The target is the sulfurtransferase complex subunit TusB from Actinomycetota.

Target sequence: MATVCLSALPSGDTMRRNRLLNLTRSLASKDNVSLVLYGDGVYNLINGSQAAAEMAEAPVTIYAIAEDIELRGLAGKIVSQAQQVDYGKVVDLVMEADHTITGL

Starting nanobody, numbered sequentially along the chain: EVQLVESGGGLVQPGGSLRLSCTTSTSSYDSLYTGWYRQAPGKQRELVASIFYGDVKKYADSMKGRFTISRDNARNTVFLEMNNLTTEDTAVYYCNAILENAAFRVPLYWGQGTQVTVSS

In silico complex, binder last:
């Protein structure tokens, strides 16, 4: 089964990030899990940050929205573990997934 | 229960315009994603336009420049403005949505569709 998790969590909110990562680990034991960071969520993927190190350890495929990266001036600053994609890819992921989880 | 309701379809002459509406039955959830799709008889359903978090908009290449997607949060409504319509735009138009702050396992919600017919 495939699950897509969508999150715009602030990079400074360590408690929300810990909860998100614990959820993804739990889901990944049974499902193929994709994590899509959008909006301000892309700040969690800045190369060299603690948040990015924690995200890179998650057993999931990580996507980051290229439009949100560009709007925030983060071109070239995102860890390579995150696949930079457009919103069309997100629509594809949601349409193909068995479950979609938001509000993370 | 959440329902999506499409409206604004109808009969229009070539070159004309229509505005479709996709309204969520509840104000309790904001839309993370709303997509407009269409299906003509004998064809596969195809994406027309979508609007995502932060008002990021995408259009199918063939619709670019003629169709505009927009959102009115006060009305819990996403609009599709269709201009310069041709007979090739005749189809049933559907909206779907993903809502924020939904339960742990949230389905993709679909509307019932609204017919658009372009003919002289």
């Amino acid at each position: 089964m495939a699950t897509v998790c969508l999150s715009a969590l602030p990079s400074g909110d360590t408690m929300r990030r810990n909860r998100l990562l614990n959820l993804t680990r739990s889901l990944a034991s049974k499902d193929n899990v994709s994590l899509v960071l959008y909006g301000d969520g892309v700040y969690n993927l800045i190369n060299g940050s603690q948040a990015a190190a924690e995200m890179a350890e998650a057993p999931v495929t990580i996507y980051a929205i290229a439009e949100d990266i560009e709007l925030r001036g983060l071109a070239g600053k995102i860890v390579s573990q995150a696949q930079q994609v457009d919103y069309g890819k997100v629509v594809d992921l949601v349409m193909e997934a068995d479950h979609t989880i938001t509000g993370l | 229960e959440v329902q999506l309701v499409e409206s604004g379809g109808g009969l229009v002459q070539p070159g004309g315009s229509l505005r479709l509406s996709c309204t969520t039955s509840t104000s309790s959830y904001d839309s993370l994603y709303t997509g407009w799709y269409r299906q003509a008889p004998g064809k596969q359903r195809e994406l027309v336009a979508s609007i995502f978090y932060g008002d990021v908009k995408k259009y199918a290449d063939s619709m670019k420049g003629r169709f505009t997607i927009s959102r009115d949060n006060a009305r819990n409504t996403v609009f599709l403005e269709m201009n310069n319509l041709t007979t090739e735009d005749t189809a049933v138009y559907y909206c779907n949505a993903i809502l924020e702050n939904a339960a742990f396992r949230v389905p993709l919600y679909w509307g019932q569709g609204t017919q658009v017919t372009v003919s002289s």

All structures and binding effects described here come from computation, and none has been measured.

## Candidate 1: positions 101 and 108

Asn101→Tyr and Leu108→Glu, both in the binder's CDR3, are predicted to destabilize the complex. Asn101 only grazes target Thr102 and Gly103, whereas Leu108 rests on Val94 and Met95 of a target helix. The mutant has no reliable pose, but a carboxylate against that hydrophobic patch is a plausible liability.

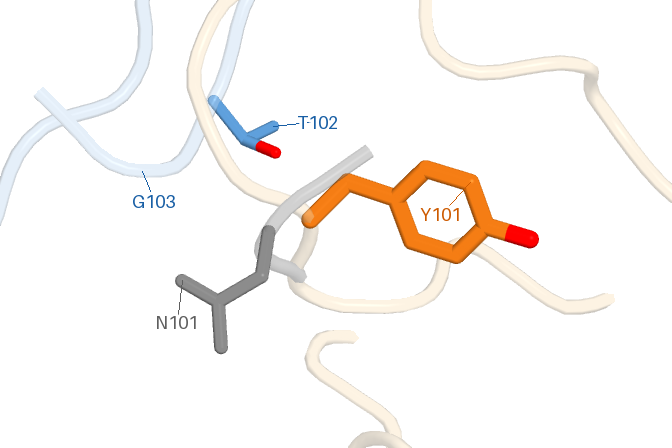
Asn101→Tyr beside target Thr102 and Gly103, with the old side chain gray, the new one orange and target residues blue. Here and below, any dashes link polar atoms that lie close in one sampled model; the text follows the consensus of the predictions, so the two can differ.

## Candidate 2: positions 33 and 108

With Tyr33→Asp in CDR1 and Leu108→Tyr, predicted binding is reduced. The original side chains cover target Val91, Val94 and Met95, and the mutant cannot be placed with confidence. Aspartate may be too polar for this surface, or tyrosine too bulky at binder position 108.

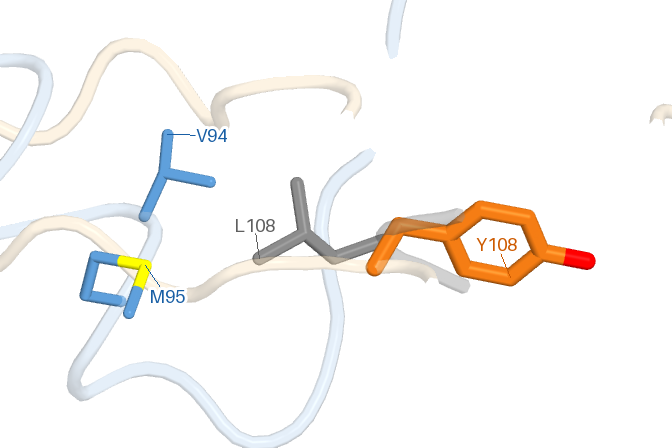
Leu108→Tyr, overlaid on the earlier pose, with target Val94 and Met95.

## Candidate 3: positions 52, 96 and 98

Phe52→Ile in CDR2, with Asn96→Asp and Ile98→Asn in CDR3, is predicted to be deleterious. In the starting design, Phe52 lies against target Tyr87 and Val90, Ile98 meets Val94, and Asn96 hardly reaches Met95. No dependable pose emerges, perhaps because the binder gives up an aromatic ring and an aliphatic contact at once.

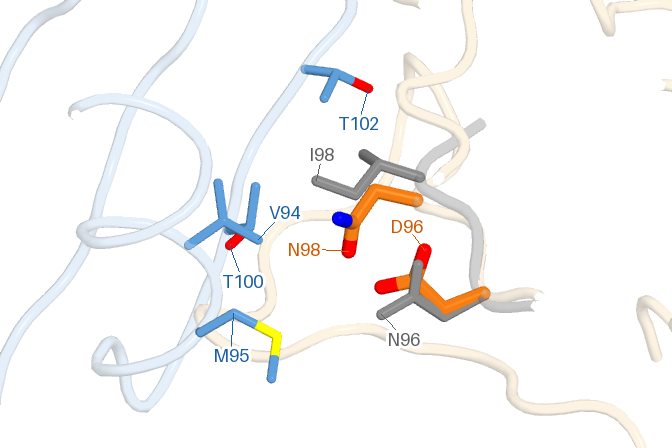
Ile98→Asn and Asn96→Asp, overlaid on the earlier pose, with target Val94, Met95, Thr100 and Thr102.

## Candidate 4: positions 53 and 98

Tyr53→Phe in CDR2 and Ile98→Leu are predicted to stabilize the complex. Phe53 keeps the contacts with target Tyr38 and Gly39, so the hydroxyl seems dispensable. Leu98 still touches target Val94 and adds Thr100 and Thr102, possibly because leucine branches farther from the backbone. Binder Val56 also gains contact with target Glu67. This becomes the running best.

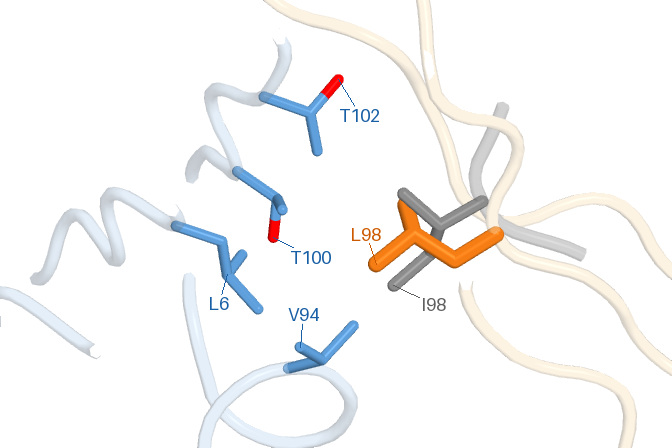
Ile98→Leu among target Leu6, Val94, Thr100 and Thr102.

## Candidate 5: positions 58 and 100

Predicted binding is essentially unchanged by Lys58→Leu in CDR2 and Glu100→Asn in CDR3. Position 58 moves its contact from target Gly88 to Tyr87, and position 100 trades a hydrogen bond to target Tyr38 for one to the Gly103 backbone. Binder Val56 loses target Glu67. The exchanges appear to balance, and candidate 4 stays.

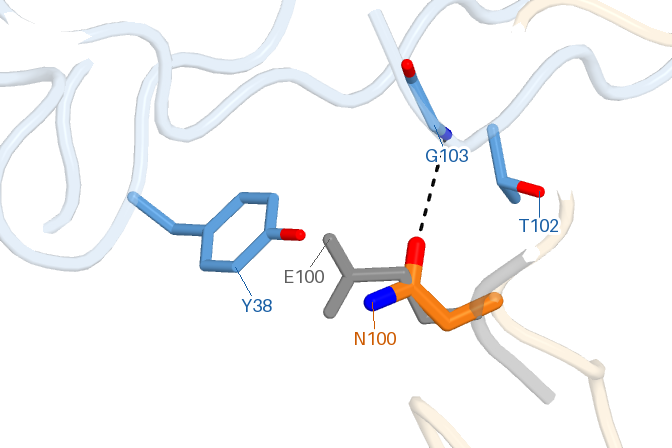
Glu100→Asn near target Tyr38, Thr102 and Gly103.

## Candidate 6: positions 33, 52 and 104

Tyr33→Arg, Phe52→Ile and, in CDR3, Phe104→Leu are predicted to be strongly deleterious. Phe104 only brushes target Ile101, but the other two rings cover target Tyr87, Val90 and Val91. With no trustworthy pose, the cause is uncertain, though adding charge while removing aromatic surface could disrupt that packing.

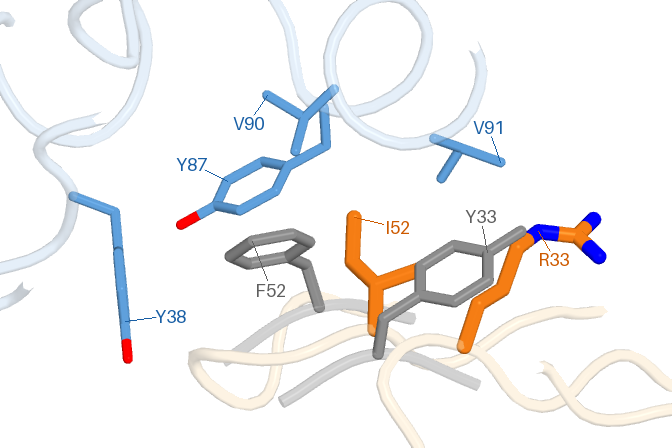
Phe52→Ile and Tyr33→Arg with target Tyr38, Tyr87, Val90 and Val91.

## Candidate 7: positions 52 and 58

Combining Phe52→Trp with Lys58→Ser sharply reduces predicted binding. In the running best, Phe52 contacts target Tyr87 and Val90, and Lys58 touches Gly88. The mutant's placement is unresolved. The larger ring may not fit this arrangement, or serine may be too short to replace lysine.

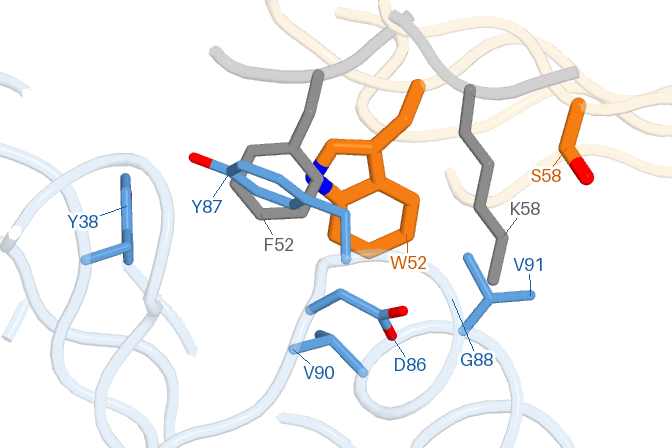
Phe52→Trp and Lys58→Ser near target Tyr38, Asp86, Tyr87, Gly88, Val90 and Val91.

## Candidate 8: positions 32 and 105

Leu32→Ile in CDR1 and Arg105→Tyr in CDR3 are predicted to be beneficial. Ile32 retains target Leu6 and Tyr38 and adds Thr102. Tyr105 gives up arginine's hydrogen bond to target His99 but lies against both His99 and Ile101, while binder Val106 gains packing on target Thr100. Broader coverage of this strand may explain the gain, and both mutations enter the running best.

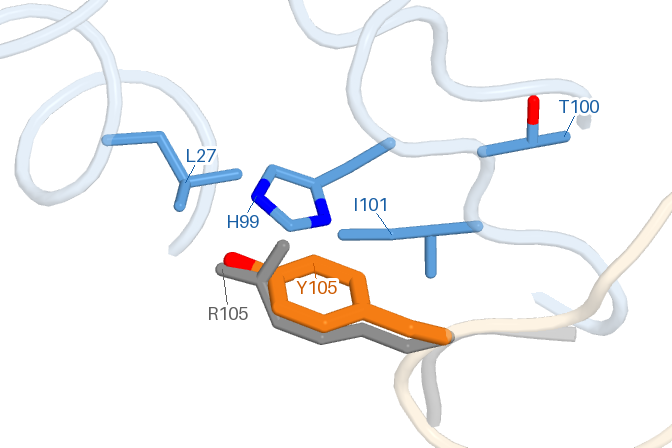
Arg105→Tyr with target Leu27, His99, Thr100 and Ile101.

## Candidate 9: positions 33 and 53

Tyr33→Pro with Phe53→Leu is predicted to destabilize the complex severely. The rings being replaced contact target Val91 and the Tyr38–Gly39 loop, respectively, and no convincing pose remains. Proline could distort CDR1, while leucine lacks a flat face to lay against the loop.

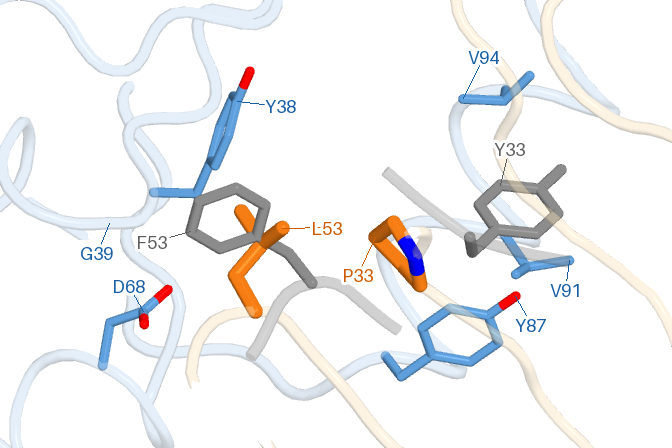
Phe53→Leu and Tyr33→Pro near target Tyr38, Gly39, Tyr87 and Val91.

## Candidate 10: positions 98 and 101

Predicted binding is reduced by Leu98→Ile and Asn101→Tyr. Leu98 reaches target Leu6, Thr100 and Thr102, whereas isoleucine meets only Val94. Tyr101 loses the backbone hydrogen bond to target Thr102, and the binder's contacts from Val56 and Lys58 to target Glu67 and from Glu100 to target Tyr38 disappear. As in candidate 4, leucine seems to reach the strands better, though neither comparison isolates it.

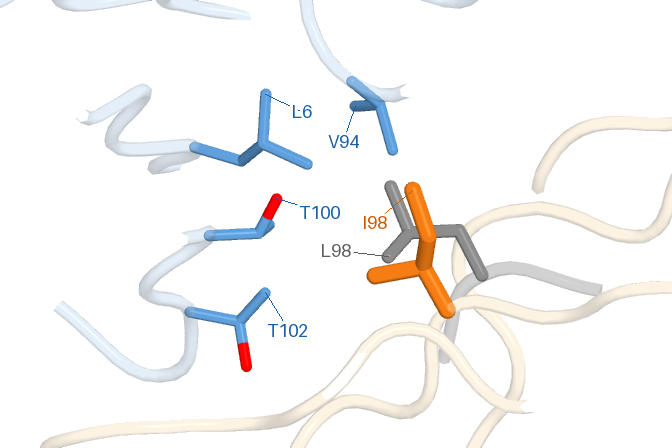
Leu98→Ile among target Leu6, Val94, Thr100 and Thr102.

## Candidate 11: positions 100 and 101

Glu100→Leu and Asn101→His are predicted to be highly deleterious. The original pair hydrogen-bonds to target Tyr38 and Thr102, and the mutant yields no reliable pose. Leucine's side chain cannot hydrogen-bond, and histidine might alter the loop's shape, so either could be responsible.

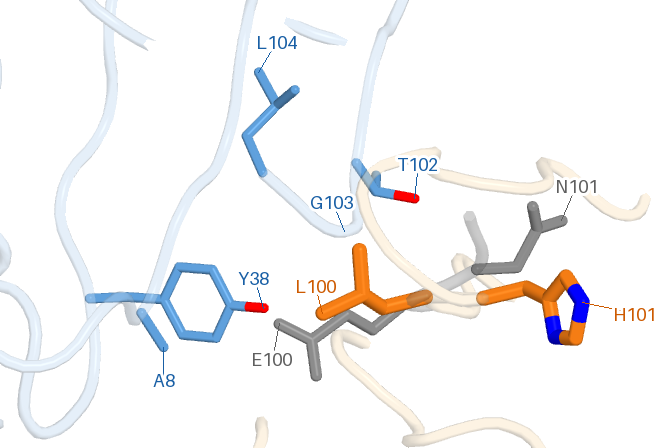
Glu100→Leu and Asn101→His, overlaid on the earlier pose, near target Tyr38, Thr102 and Gly103.

## Candidate 12: positions 53 and 105

With Phe53→Arg and Tyr105→Phe, the complex is predicted to be destabilized. The pose shifts: Arg53 finds no steady partner in place of target Tyr38 and Gly39, and Phe105 leaves target His99 and Ile101 for Leu6 and Tyr38. The binder also loses contacts with target Glu67. A flexible, charged side chain may be a poor substitute for the ring at 53.

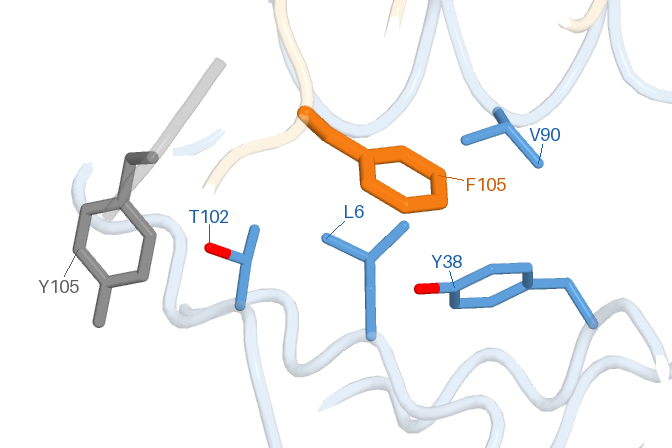
Tyr105→Phe, with the old binder overlaid on the new pose, near target Leu6, Tyr38, Val90 and Thr102.

## Candidate 13: positions 33 and 54

Tyr33→Ala and, in CDR2, Gly54→Asp greatly improve predicted binding. Where glycine had no steady contact, Asp54 forms a salt bridge with target Arg72, despite the like charge of target Asp68 nearby. The pose shifts, with Ala33 touching target Tyr87 instead of Val91. Binder Ser50 also reaches target Tyr87, and Phe52 gains target Tyr38 and Ile65, although a few other contacts lapse.

Aspartate, arginine and proline at 33 all appeared in poorer candidates, so alanine may help by making room without charge or backbone strain. Its share cannot be separated from the salt bridge's. This is the new running best.

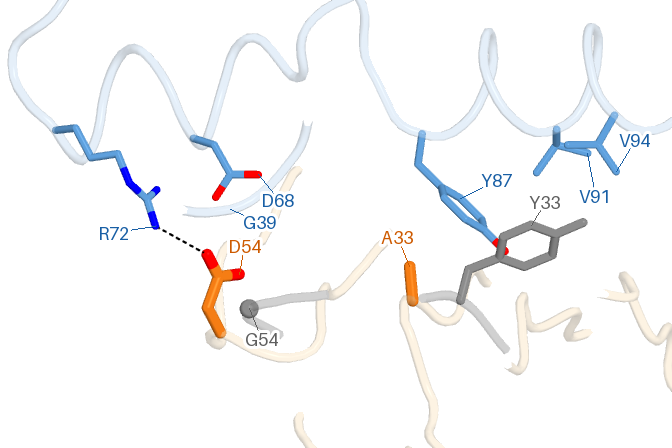
Tyr33→Ala and Gly54→Asp with target Asp68, Arg72, Tyr87 and Val91.

## Candidate 14: positions 106 and 108

Val106→Ile and Leu108→Ile in CDR3 are predicted to destabilize the complex substantially. Val106 contacts target Leu6, Thr100, Ile101 and Thr102 and pairs its backbone with Thr100. Ile106 loses all of this and only skims target Val94 and Ala97. Since Ile108 retains target Val91, Val94 and Met95, suspicion falls on position 106, where one extra carbon may prevent strand pairing.

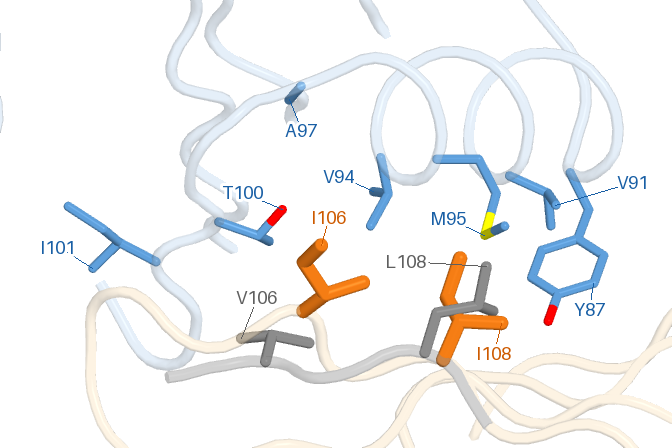
Leu108→Ile and Val106→Ile near target Val91, Val94, Met95, Ala97, Thr100 and Ile101.

## Candidate 15: positions 53 and 104

Phe53→His plus Phe104→Val is predicted to be deleterious. Like arginine, the polar His53 fails to hold target Tyr38 and Gly39. In the running best, Phe104 contacts target Thr102 and Leu104 and shares a backbone hydrogen bond with Thr102. Val104 loses these and scarcely reaches target Thr100. Contacts gained elsewhere apparently do not compensate.

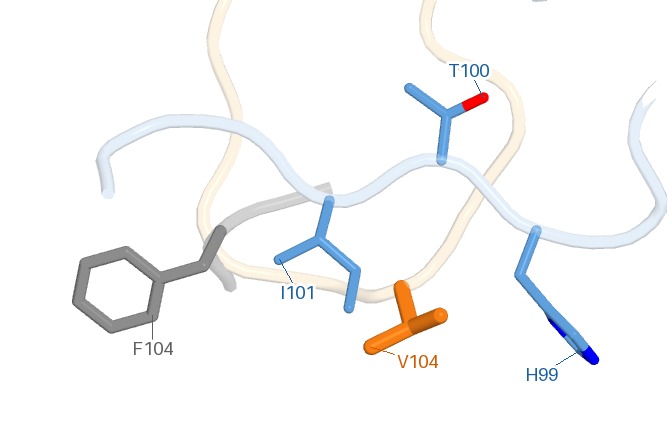
Phe104→Val, with the old binder overlaid on the new pose, near target His99, Thr100 and Ile101.

## Candidate 16: positions 52, 56 and 104

Predicted binding is improved by Phe52→Trp, Val56→Thr and Phe104→Gly. Trp52 keeps target Tyr38, Ile65 and Tyr87. Unlike in candidate 7, it sits in the shifted pose with binder Lys58 intact, and either difference could matter. Thr56 preserves valine's contacts with target Glu67 and Leu71 and adds a hydrogen bond to Asp68. Gly104 keeps the backbone bond to target Thr102, suggesting that the ring is dispensable. Binder Phe53 loses target Gly39, but all three mutations are kept.

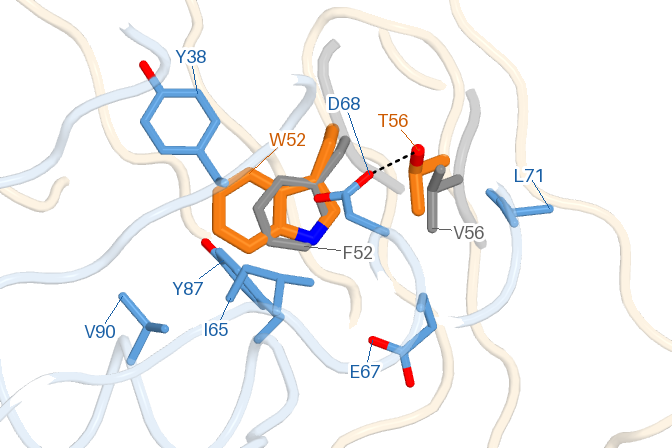
Phe52→Trp and Val56→Thr with target Tyr38, Ile65, Glu67, Asp68, Leu71 and Tyr87.

## What the predictions favor

Candidate 16 is the overall best, combining its mutations with those of candidates 4, 8 and 13. Its interface is confidently modelled, and its predicted binding is greatly improved over the start.

Final nanobody: EVQLVESGGGLVQPGGSLRLSCTTSTSSYDSIATGWYRQAPGKQRELVASIWFDDTKKYADSMKGRFTISRDNARNTVFLEMNNLTTEDTAVYYCNALLENAAGYVPLYWGQGTQVTVSS

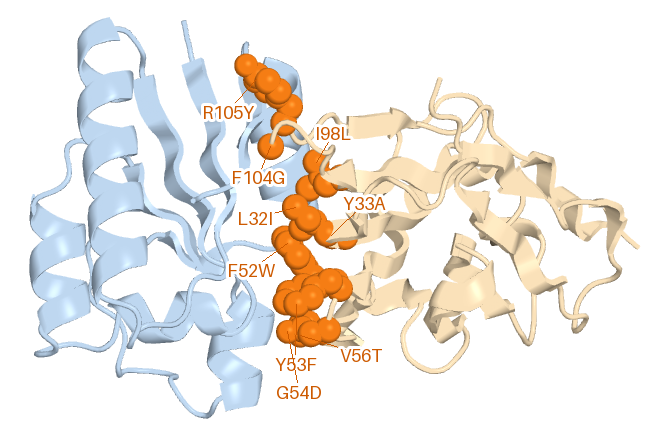
The final complex, with the target pale blue, the binder pale orange and side chains that differ from the start as orange spheres.

Around target Tyr38, Ile65 and Tyr87, the predictions favor aromatic binder residues at 52 and 53, with Ile32 and a small Ala33 alongside. The target's Val91, Val94 and Met95 suit hydrophobic partners, supplied by Leu98, Leu108 and framework Trp110.

Along the target's Thr100–Thr102 strand, they favor backbone pairing through binder Gly104 and Val106, with Tyr105 against target Ile101. The charged part of the site suits complementary polar groups: binder Asp54 for target Arg72, Thr56 for Asp68, and Lys58 for Glu67 and Asp86.

Mutations were always tested together, so the cautions are inferences. In the binder, the predictions argue against charge at 33 or 108, proline at 33, isoleucine at 52, polar or aliphatic replacements for Phe53, bulky rings at 101, and changes at 104 or 106 that break the strand pairing.